Client: The target is the bacterial large ribosomal subunit protein uL6.

Target sequence: MSKIGNRSIKIDPSKVSLMQTTTLLTIKGPLGENTIKLPKNLPLKFVVENDTIKVTNNNNLKQTKILHGTFNALVNNAVIGVTKGFEKKLILVGVGYRANVEGQFLNLQLGYSHPIKELIPNQLTVKVEKNTEITISGIKKELVGQFATEIRKWRKPEPYKGKGVLYFNEVIVRKQGKTAEGKK

Starting minibinder: GMTELEKFMDWVYENFPEEYFQIVNVVEEVAEEEGEEEALELVKIMLEAWDDASAEEIYEGFLNR

A model of the two together, with the target as the first chain:
Amino acid sequence: MSKIGNRSIKIDPSKVSLMQTTTLLTIKGPLGENTIKLPKNLPLKFVVENDTIKVTNNNNLKQTKILHGTFNALVNNAVIGVTKGFEKKLILVGVGYRANVEGQFLNLQLGYSHPIKELIPNQLTVKVEKNTEITISGIKKELVGQFATEIRKWRKPEPYKGKGVLYFNEVIVRKQGKTAEGKK
Amino acid sequence: GMTELEKFMDWVYENFPEEYFQIVNVVEEVAEEEGEEEALELVKIMLEAWDDASAEEIYEGFLNR
Repeated sequence: MSKIGNRSIKIDPSKVSLMQTTTLLTIKGPLGENTIKLPKNLPLKFVVENDTIKVTNNNNLKQTKILHGTFNALVNNAVIGVTKGFEKKLILVGVGYRANVEGQFLNLQLGYSHPIKELIPNQLTVKVEKNTEITISGIKKELVGQFATEIRKWRKPEPYKGKGVLYFNEVIVRKQGKTAEGKK
Repeated sequence: GMTELEKFMDWVYENFPEEYFQIVNVVEEVAEEEGEEEALELVKIMLEAWDDASAEEIYEGFLNR
């Protein structure tokens, strides 16, 4: 089993609880709840022992070991989400590039012929600072990531100019002779 | 160029967006720690588990895109 699949999932059992049906695993915490969709006939069990959530395997198949590691990571993320929350930061780089939040919409000015309005899912909180720094927050890591990706797609950074919608601290890959590639 | 894992994950984003976002962080970490071949196998198994299709059929869909 990998390092990811062996992480201990520590909880305060007075604040975090876990409930399972045949199709869903629900983790409840101070910030709310998160639900993980379970495959049909999943050969795993999720139990709380003392202050730890443990994932146990019903068999020793290779497929089950991979499912174990993946669901262990998903449950860990759900616990973090309902206790601390997740956040992704974007920055707009370019002359005239601006953002603001208006009601349920994130408005973007990215050099197109009209402004862009993106509906903010009710599960997310979006804040804009300095008209250029966008912070996306929420309980569900996947939803925070999805929204950040959708915003970035409007104007991905260009290699030579560095203009666009960047993840915070992103390094732009240069085309000529540079060997270092910026990872997100 | 893009690796086979990167191409497959782009295809997964286009065709299985909910699954993509649930596993992308795990996939990236596995690729870094275990290698891209292990990450590719993880994606196939997770899609097979959630979408009631064989990993082979899913991957053939990608190869024939």

Consultant: All structures and binding effects here are computed predictions, not experimental measurements.

Client: What does the binder mutation Phe21Leu do?

Consultant: Phe21, in helix 2, rests against the target's Glu142 and Gln146. The mutation is expected to help and becomes the running best. Leucine keeps the Glu142 contact, while binder Gln22 gains a hydrogen bond to the target's Lys37 backbone. A smaller side chain may let the helix settle better.

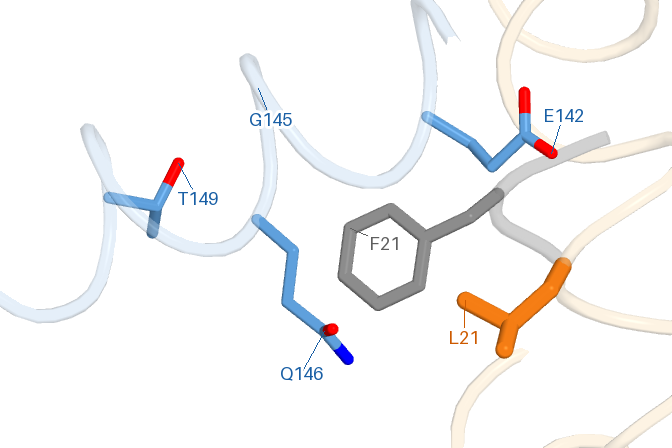
Phe21Leu near Glu142 and Gln146, with the old side chain gray, the new one orange and target residues blue. The close-ups each come from a single predicted structure, whose polar contacts are dashed; some don't hold up in repeat predictions, and the text doesn't count them.

Client: What about adding Asp51Thr?

Consultant: Asp51 sits in a loop, without lasting target contact. Computed binding goes up, so Thr51 joins the running best. Threonine makes no lasting contact either, leaving the gain unexplained.

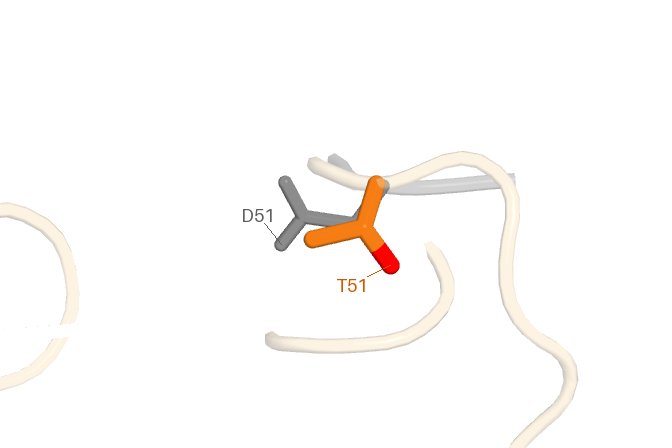
Asp51Thr, with no target residue close enough to draw.

Client: And Glu34Leu?

Consultant: Glu34, in helix 2, hydrogen-bonds to the target's Met1 backbone. This is expected to be a much weaker binder. Leucine touches Met1, but its side chain cannot hydrogen-bond, which probably loosens the hold on the target's N-terminus.

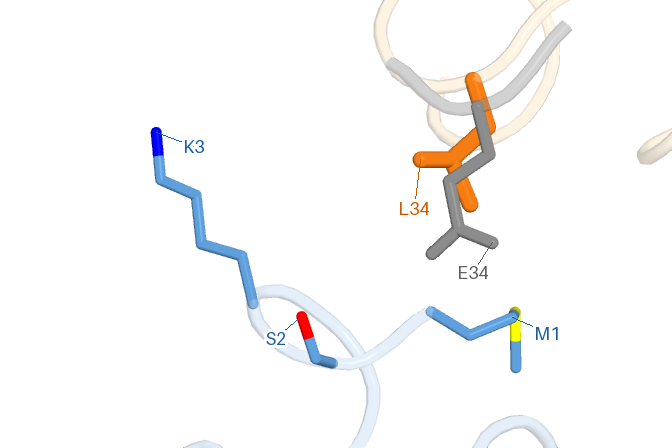
Glu34Leu beside target Met1, Ser2 and Lys3.

Client: How does Ala49Asp fare?

Consultant: Ala49, in helix 3, lies against the target's Pro39. Computed binding drops sharply. Aspartate still touches Pro39, but binder Met46 loses target Leu67, and binder Trp50 loses target Phe71. This nonpolar spot may not accommodate a larger, charged group.

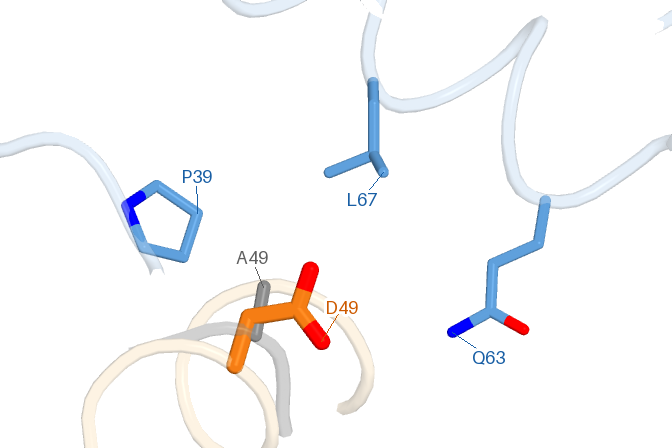
Ala49Asp near target Pro39, Gln63 and Leu67.

Client: What happens with Asn25Asp/Val30Leu?

Consultant: In helix 2, Asn25 touches the target's Lys141, and Val30 its Met1. The pair is predicted to diminish binding greatly. Both contacts persist, and Leu30 also reaches target Ile4. This round cannot separate the added charge from the added bulk.

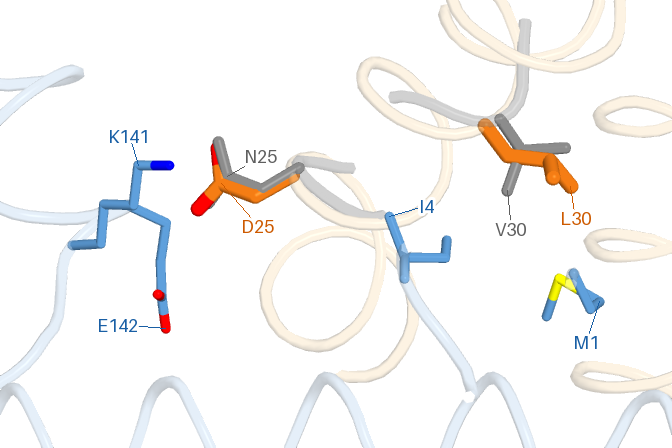
Asn25Asp/Val30Leu with target Met1, Ile4, Lys141 and Glu142.

Client: And Leu21Lys/Glu29Met?

Consultant: Leu21 only grazes the target's Glu142 and Gln146, while Glu29 touches its Ile4 and forms a salt bridge with its Arg7. Together they are expected to hurt badly. Lys21 brushes Glu142, and Met29 keeps Ile4 but loses the bridge. That loss is a plausible cause, though either mutation could contribute.

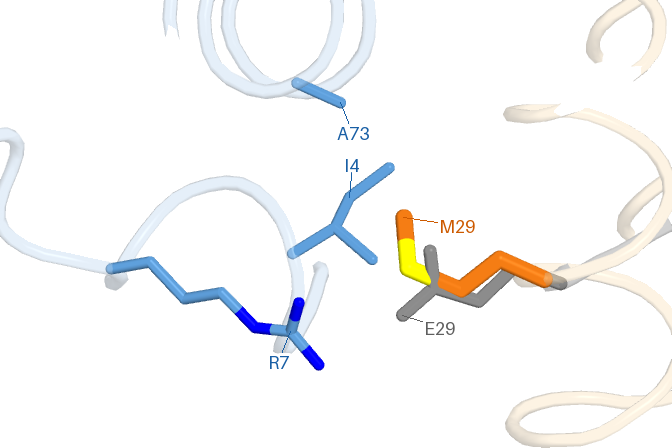
Glu29Met near target Ile4, Arg7 and Ala73.

Client: What about Glu38Asp?

Consultant: Glu38, in helix 3, has no persistent target contact at this stage. Computed binding is essentially unchanged, and the running best keeps glutamate. Aspartate preserves the charge and also stays clear of the target, which probably explains the tie.

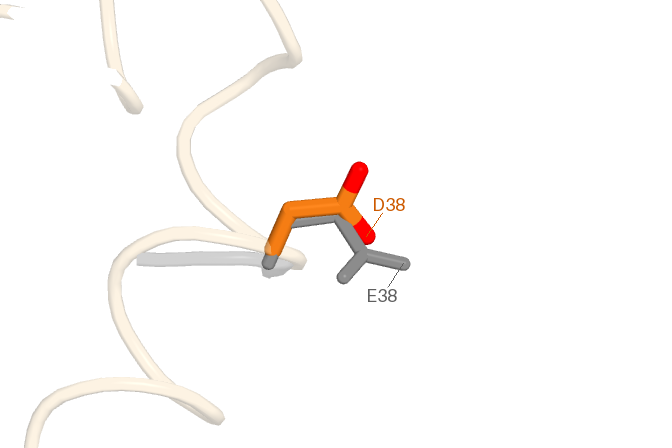
Glu38Asp, with no target residue near enough to show.

Client: What does Asn25Asp do alone?

Consultant: Asn25 lies against the target's Lys141. The mutation is expected to hurt, though less than it does with Val30Leu, suggesting that Leu30 adds its own cost. Aspartate still touches Lys141, but it cannot donate side-chain hydrogen bonds and may be repelled by nearby target Glu142.

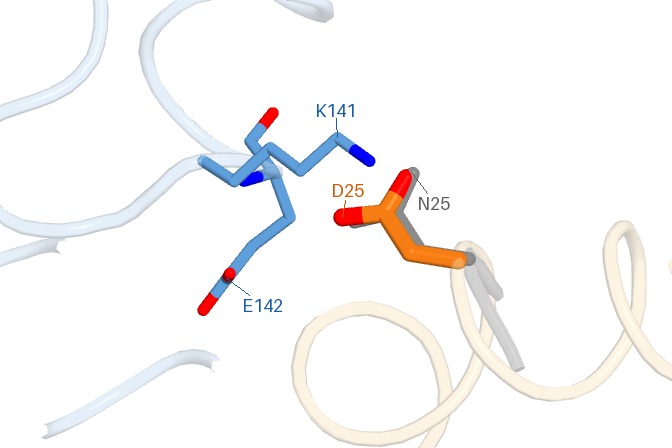
Asn25Asp beside target Lys141 and Glu142.

Client: How about Glu19Lys?

Consultant: Glu19, in helix 2, forms a salt bridge with the target's Lys37. The swap is predicted to diminish binding. It puts positive charges close together, and binder Trp50 loses contact with target Lys37's side of the site, including Phe71. Repulsion in place of attraction is the likely reason.

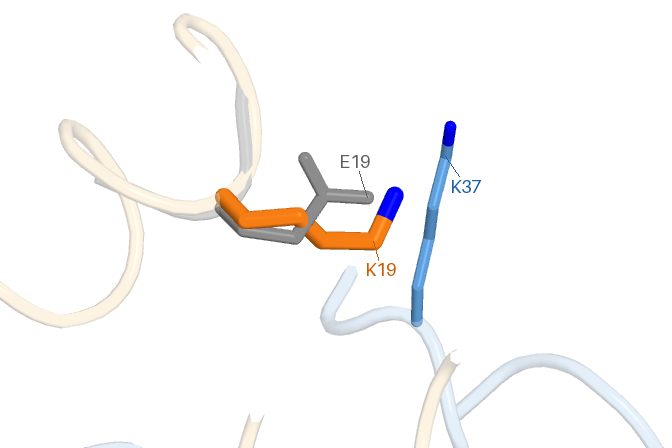
Glu19Lys next to target Lys37.

Client: And Ile45Phe?

Consultant: Ile45, in helix 3, nestles among the target's Gln63, Ile66 and Leu67. Computed binding goes down. Phenylalanine retains only Ile66, so its flat ring seems to fit less well than a branched chain.

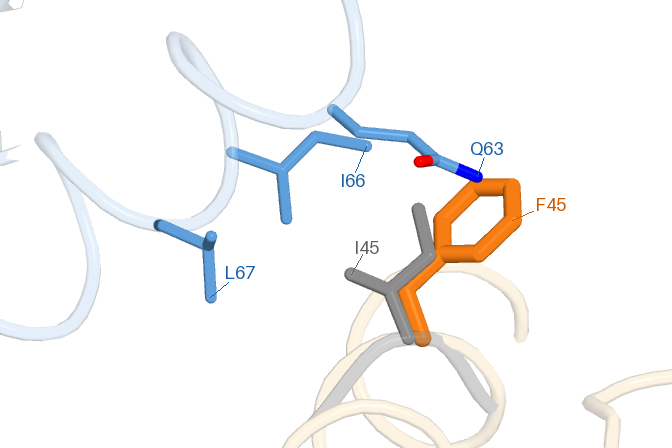
Ile45Phe with target Gln63, Ile66 and Leu67.

Client: What comes of Glu48Tyr?

Consultant: Glu48, also in helix 3, just brushes the target's Gln63. The variant is expected to bind far more weakly. Tyrosine finds no lasting partner, binder Met46 loses target Leu67, and binder Glu33 and Glu34 gain contacts near the target's N-terminus. The binder may shift, but the contacts don't explain so large a drop.

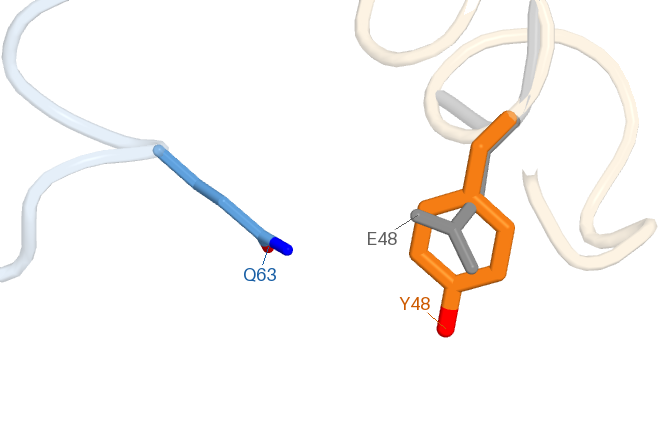
Glu48Tyr near target Gln63.

Client: What about Glu29Ser?

Consultant: Glu29 touches the target's Ile4 and pairs with its Arg7. Serine is expected to hurt. It keeps Ile4, which binder Val26 now reaches too, but like methionine it cannot form the salt bridge. That points to the acid's charge as the useful feature.

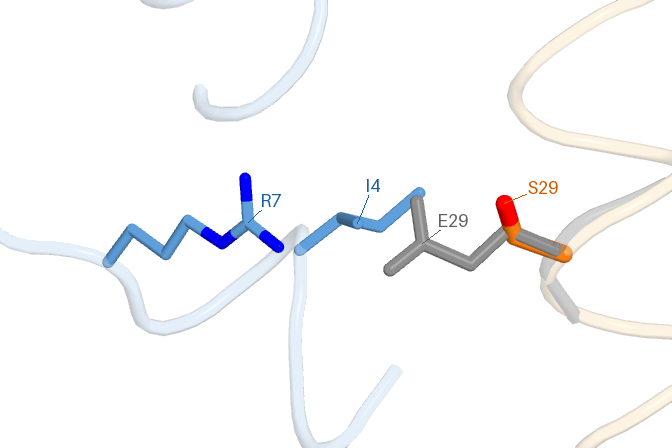
Glu29Ser beside target Ile4 and Arg7.

Client: And Ala49Met?

Consultant: Ala49 sits against the target's Pro39. Predicted binding falls steeply. Methionine reaches the target's Leu42 and Leu67 as well, but binder Met46 and Trp50 lose the same contacts as with aspartate. Since both charged and nonpolar replacements cause this, size is probably the problem.

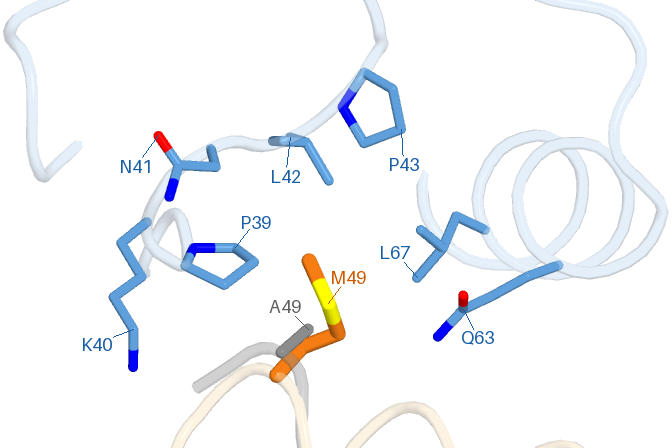
Ala49Met among target residues including Pro39, Leu42 and Leu67.

Client: How does Glu19Lys/Gln22Leu do?

Consultant: Glu19 pairs with the target's Lys37, while Gln22 lightly touches its Ile36, Lys37 and Leu74. The combination is expected to hurt severely, more than Glu19Lys alone. Leu22 meets Leu74, but Lys19 has no stable partner and binder Trp50 loses its hydrogen bond to the Lys37 backbone. Removing glutamine's polar group may further unsettle this region.

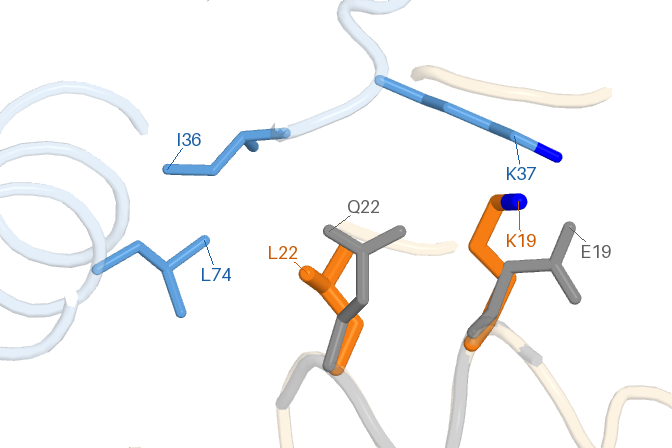
Glu19Lys/Gln22Leu near target Ile36, Lys37 and Leu74.

Client: What about Tyr20Arg/Trp50Tyr?

Consultant: Tyr20 has no lasting target contact. Trp50 hydrogen-bonds to the target's Lys37 backbone and touches its Lys37, Pro39 and Phe71. The pair is predicted to boost binding and enters the running best. Arg20 also stays off the target, while Tyr50 keeps the hydrogen bond and trades Phe71 for Leu38. The smaller ring may fit better, though neither mutation can be credited alone. Binder Glu19's salt bridge and binder Met46's contact with target Leu67 disappear, so neither seems essential.

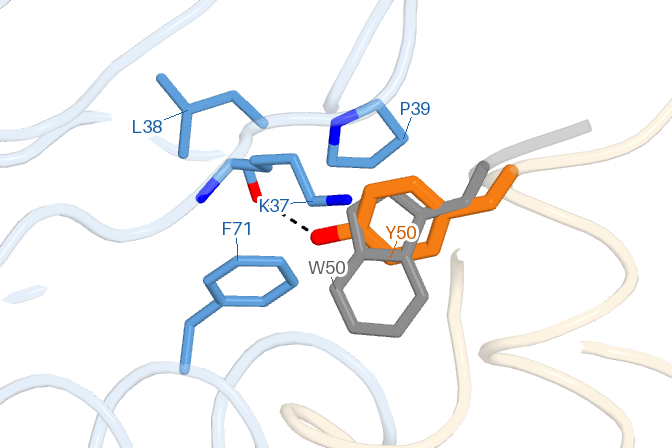
Trp50Tyr with target Lys37, Leu38, Pro39 and Phe71.

Client: And Val24Asp?

Consultant: Val24, in helix 2, skims the target's Glu142. Computed binding goes down. Aspartate makes no lasting contact, although binder Leu21 gains target Gln146. As at position 25, an acid near Glu142 may be unwelcome.

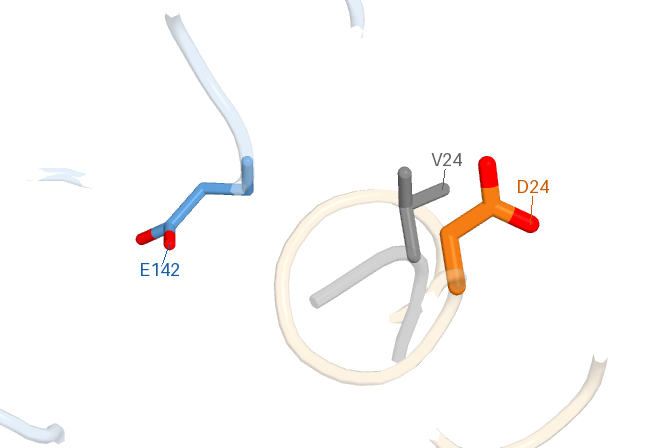
Val24Asp near target Glu142.

Client: What does Glu34His do?

Consultant: Glu34 now touches the target's Met1, Lys3 and Ile4, hydrogen-bonding to the backbone of the latter two. Histidine is predicted to diminish binding greatly. It keeps just a hydrogen bond to the Met1 backbone, and binder Glu29 loses its bridge to target Arg7. Neither histidine nor leucine seems able to match a carboxylate's grip on backbone NH groups.

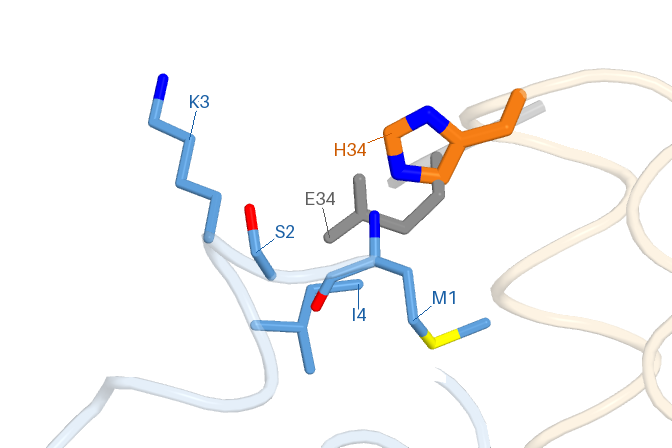
Glu34His beside target Met1, Ser2, Lys3 and Ile4.

Client: And Leu42Phe?

Consultant: The binder's Leu42, in helix 3, contacts the target's Met1 and Thr70. This is expected to be a far weaker binder. The ring keeps Met1 but exchanges Thr70 for Ile66, perhaps because it is too bulky for leucine's place.

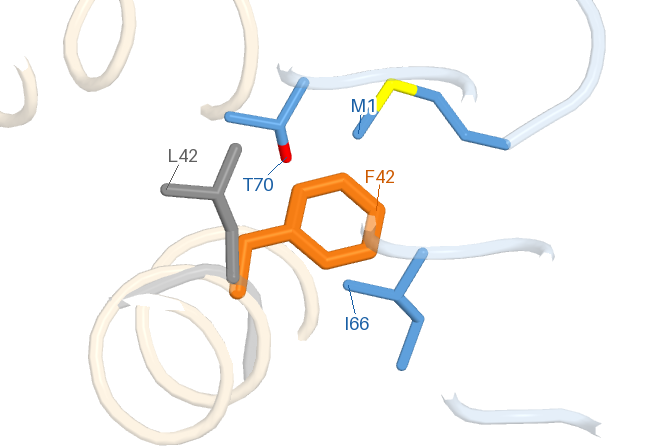
Leu42Phe with target Met1, Ile66 and Thr70.

Client: Which design comes out best overall?

Consultant: The one carrying Tyr20Arg/Phe21Leu/Trp50Tyr/Asp51Thr. It is expected to bind much more strongly than the start, and its interface is predicted with confidence.

Final sequence: GMTELEKFMDWVYENFPEERLQIVNVVEEVAEEEGEEEALELVKIMLEAYTDASAEEIYEGFLNR

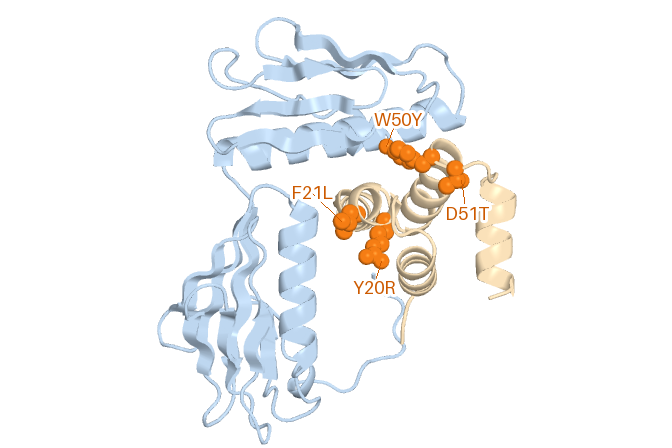
The final complex, with the target pale blue, the binder pale orange and side chains that differ from the start as orange spheres.

Client: So what does this target want from a binder?

Consultant: The predictions favor a largely polar helix 2. Glu34 holds the target's N-terminal backbone, and Glu29 pairs with its Arg7 and Lys141. Neutral Asn25 hydrogen-bonds to the target's Asn77 and Glu142, and Gln22 to its Lys37 backbone. Leucine is preferred to phenylalanine at binder position 21.

On helix 3, they favor well-fitted nonpolar side chains: Leu42 against target Met1 and Thr70, Ile45 against target Ile66 and Leu67, and small Ala49 against target Pro39. Binder position 50 suits an aromatic that can hydrogen-bond to the Lys37 backbone, with tyrosine favored when accompanied by Arg20.

In the binder, the predictions argue against removing the acids at 29 and 34, adding acids at 24 or 25, placing lysine at 19, introducing rings at 42, 45 or 48, and enlarging Ala49.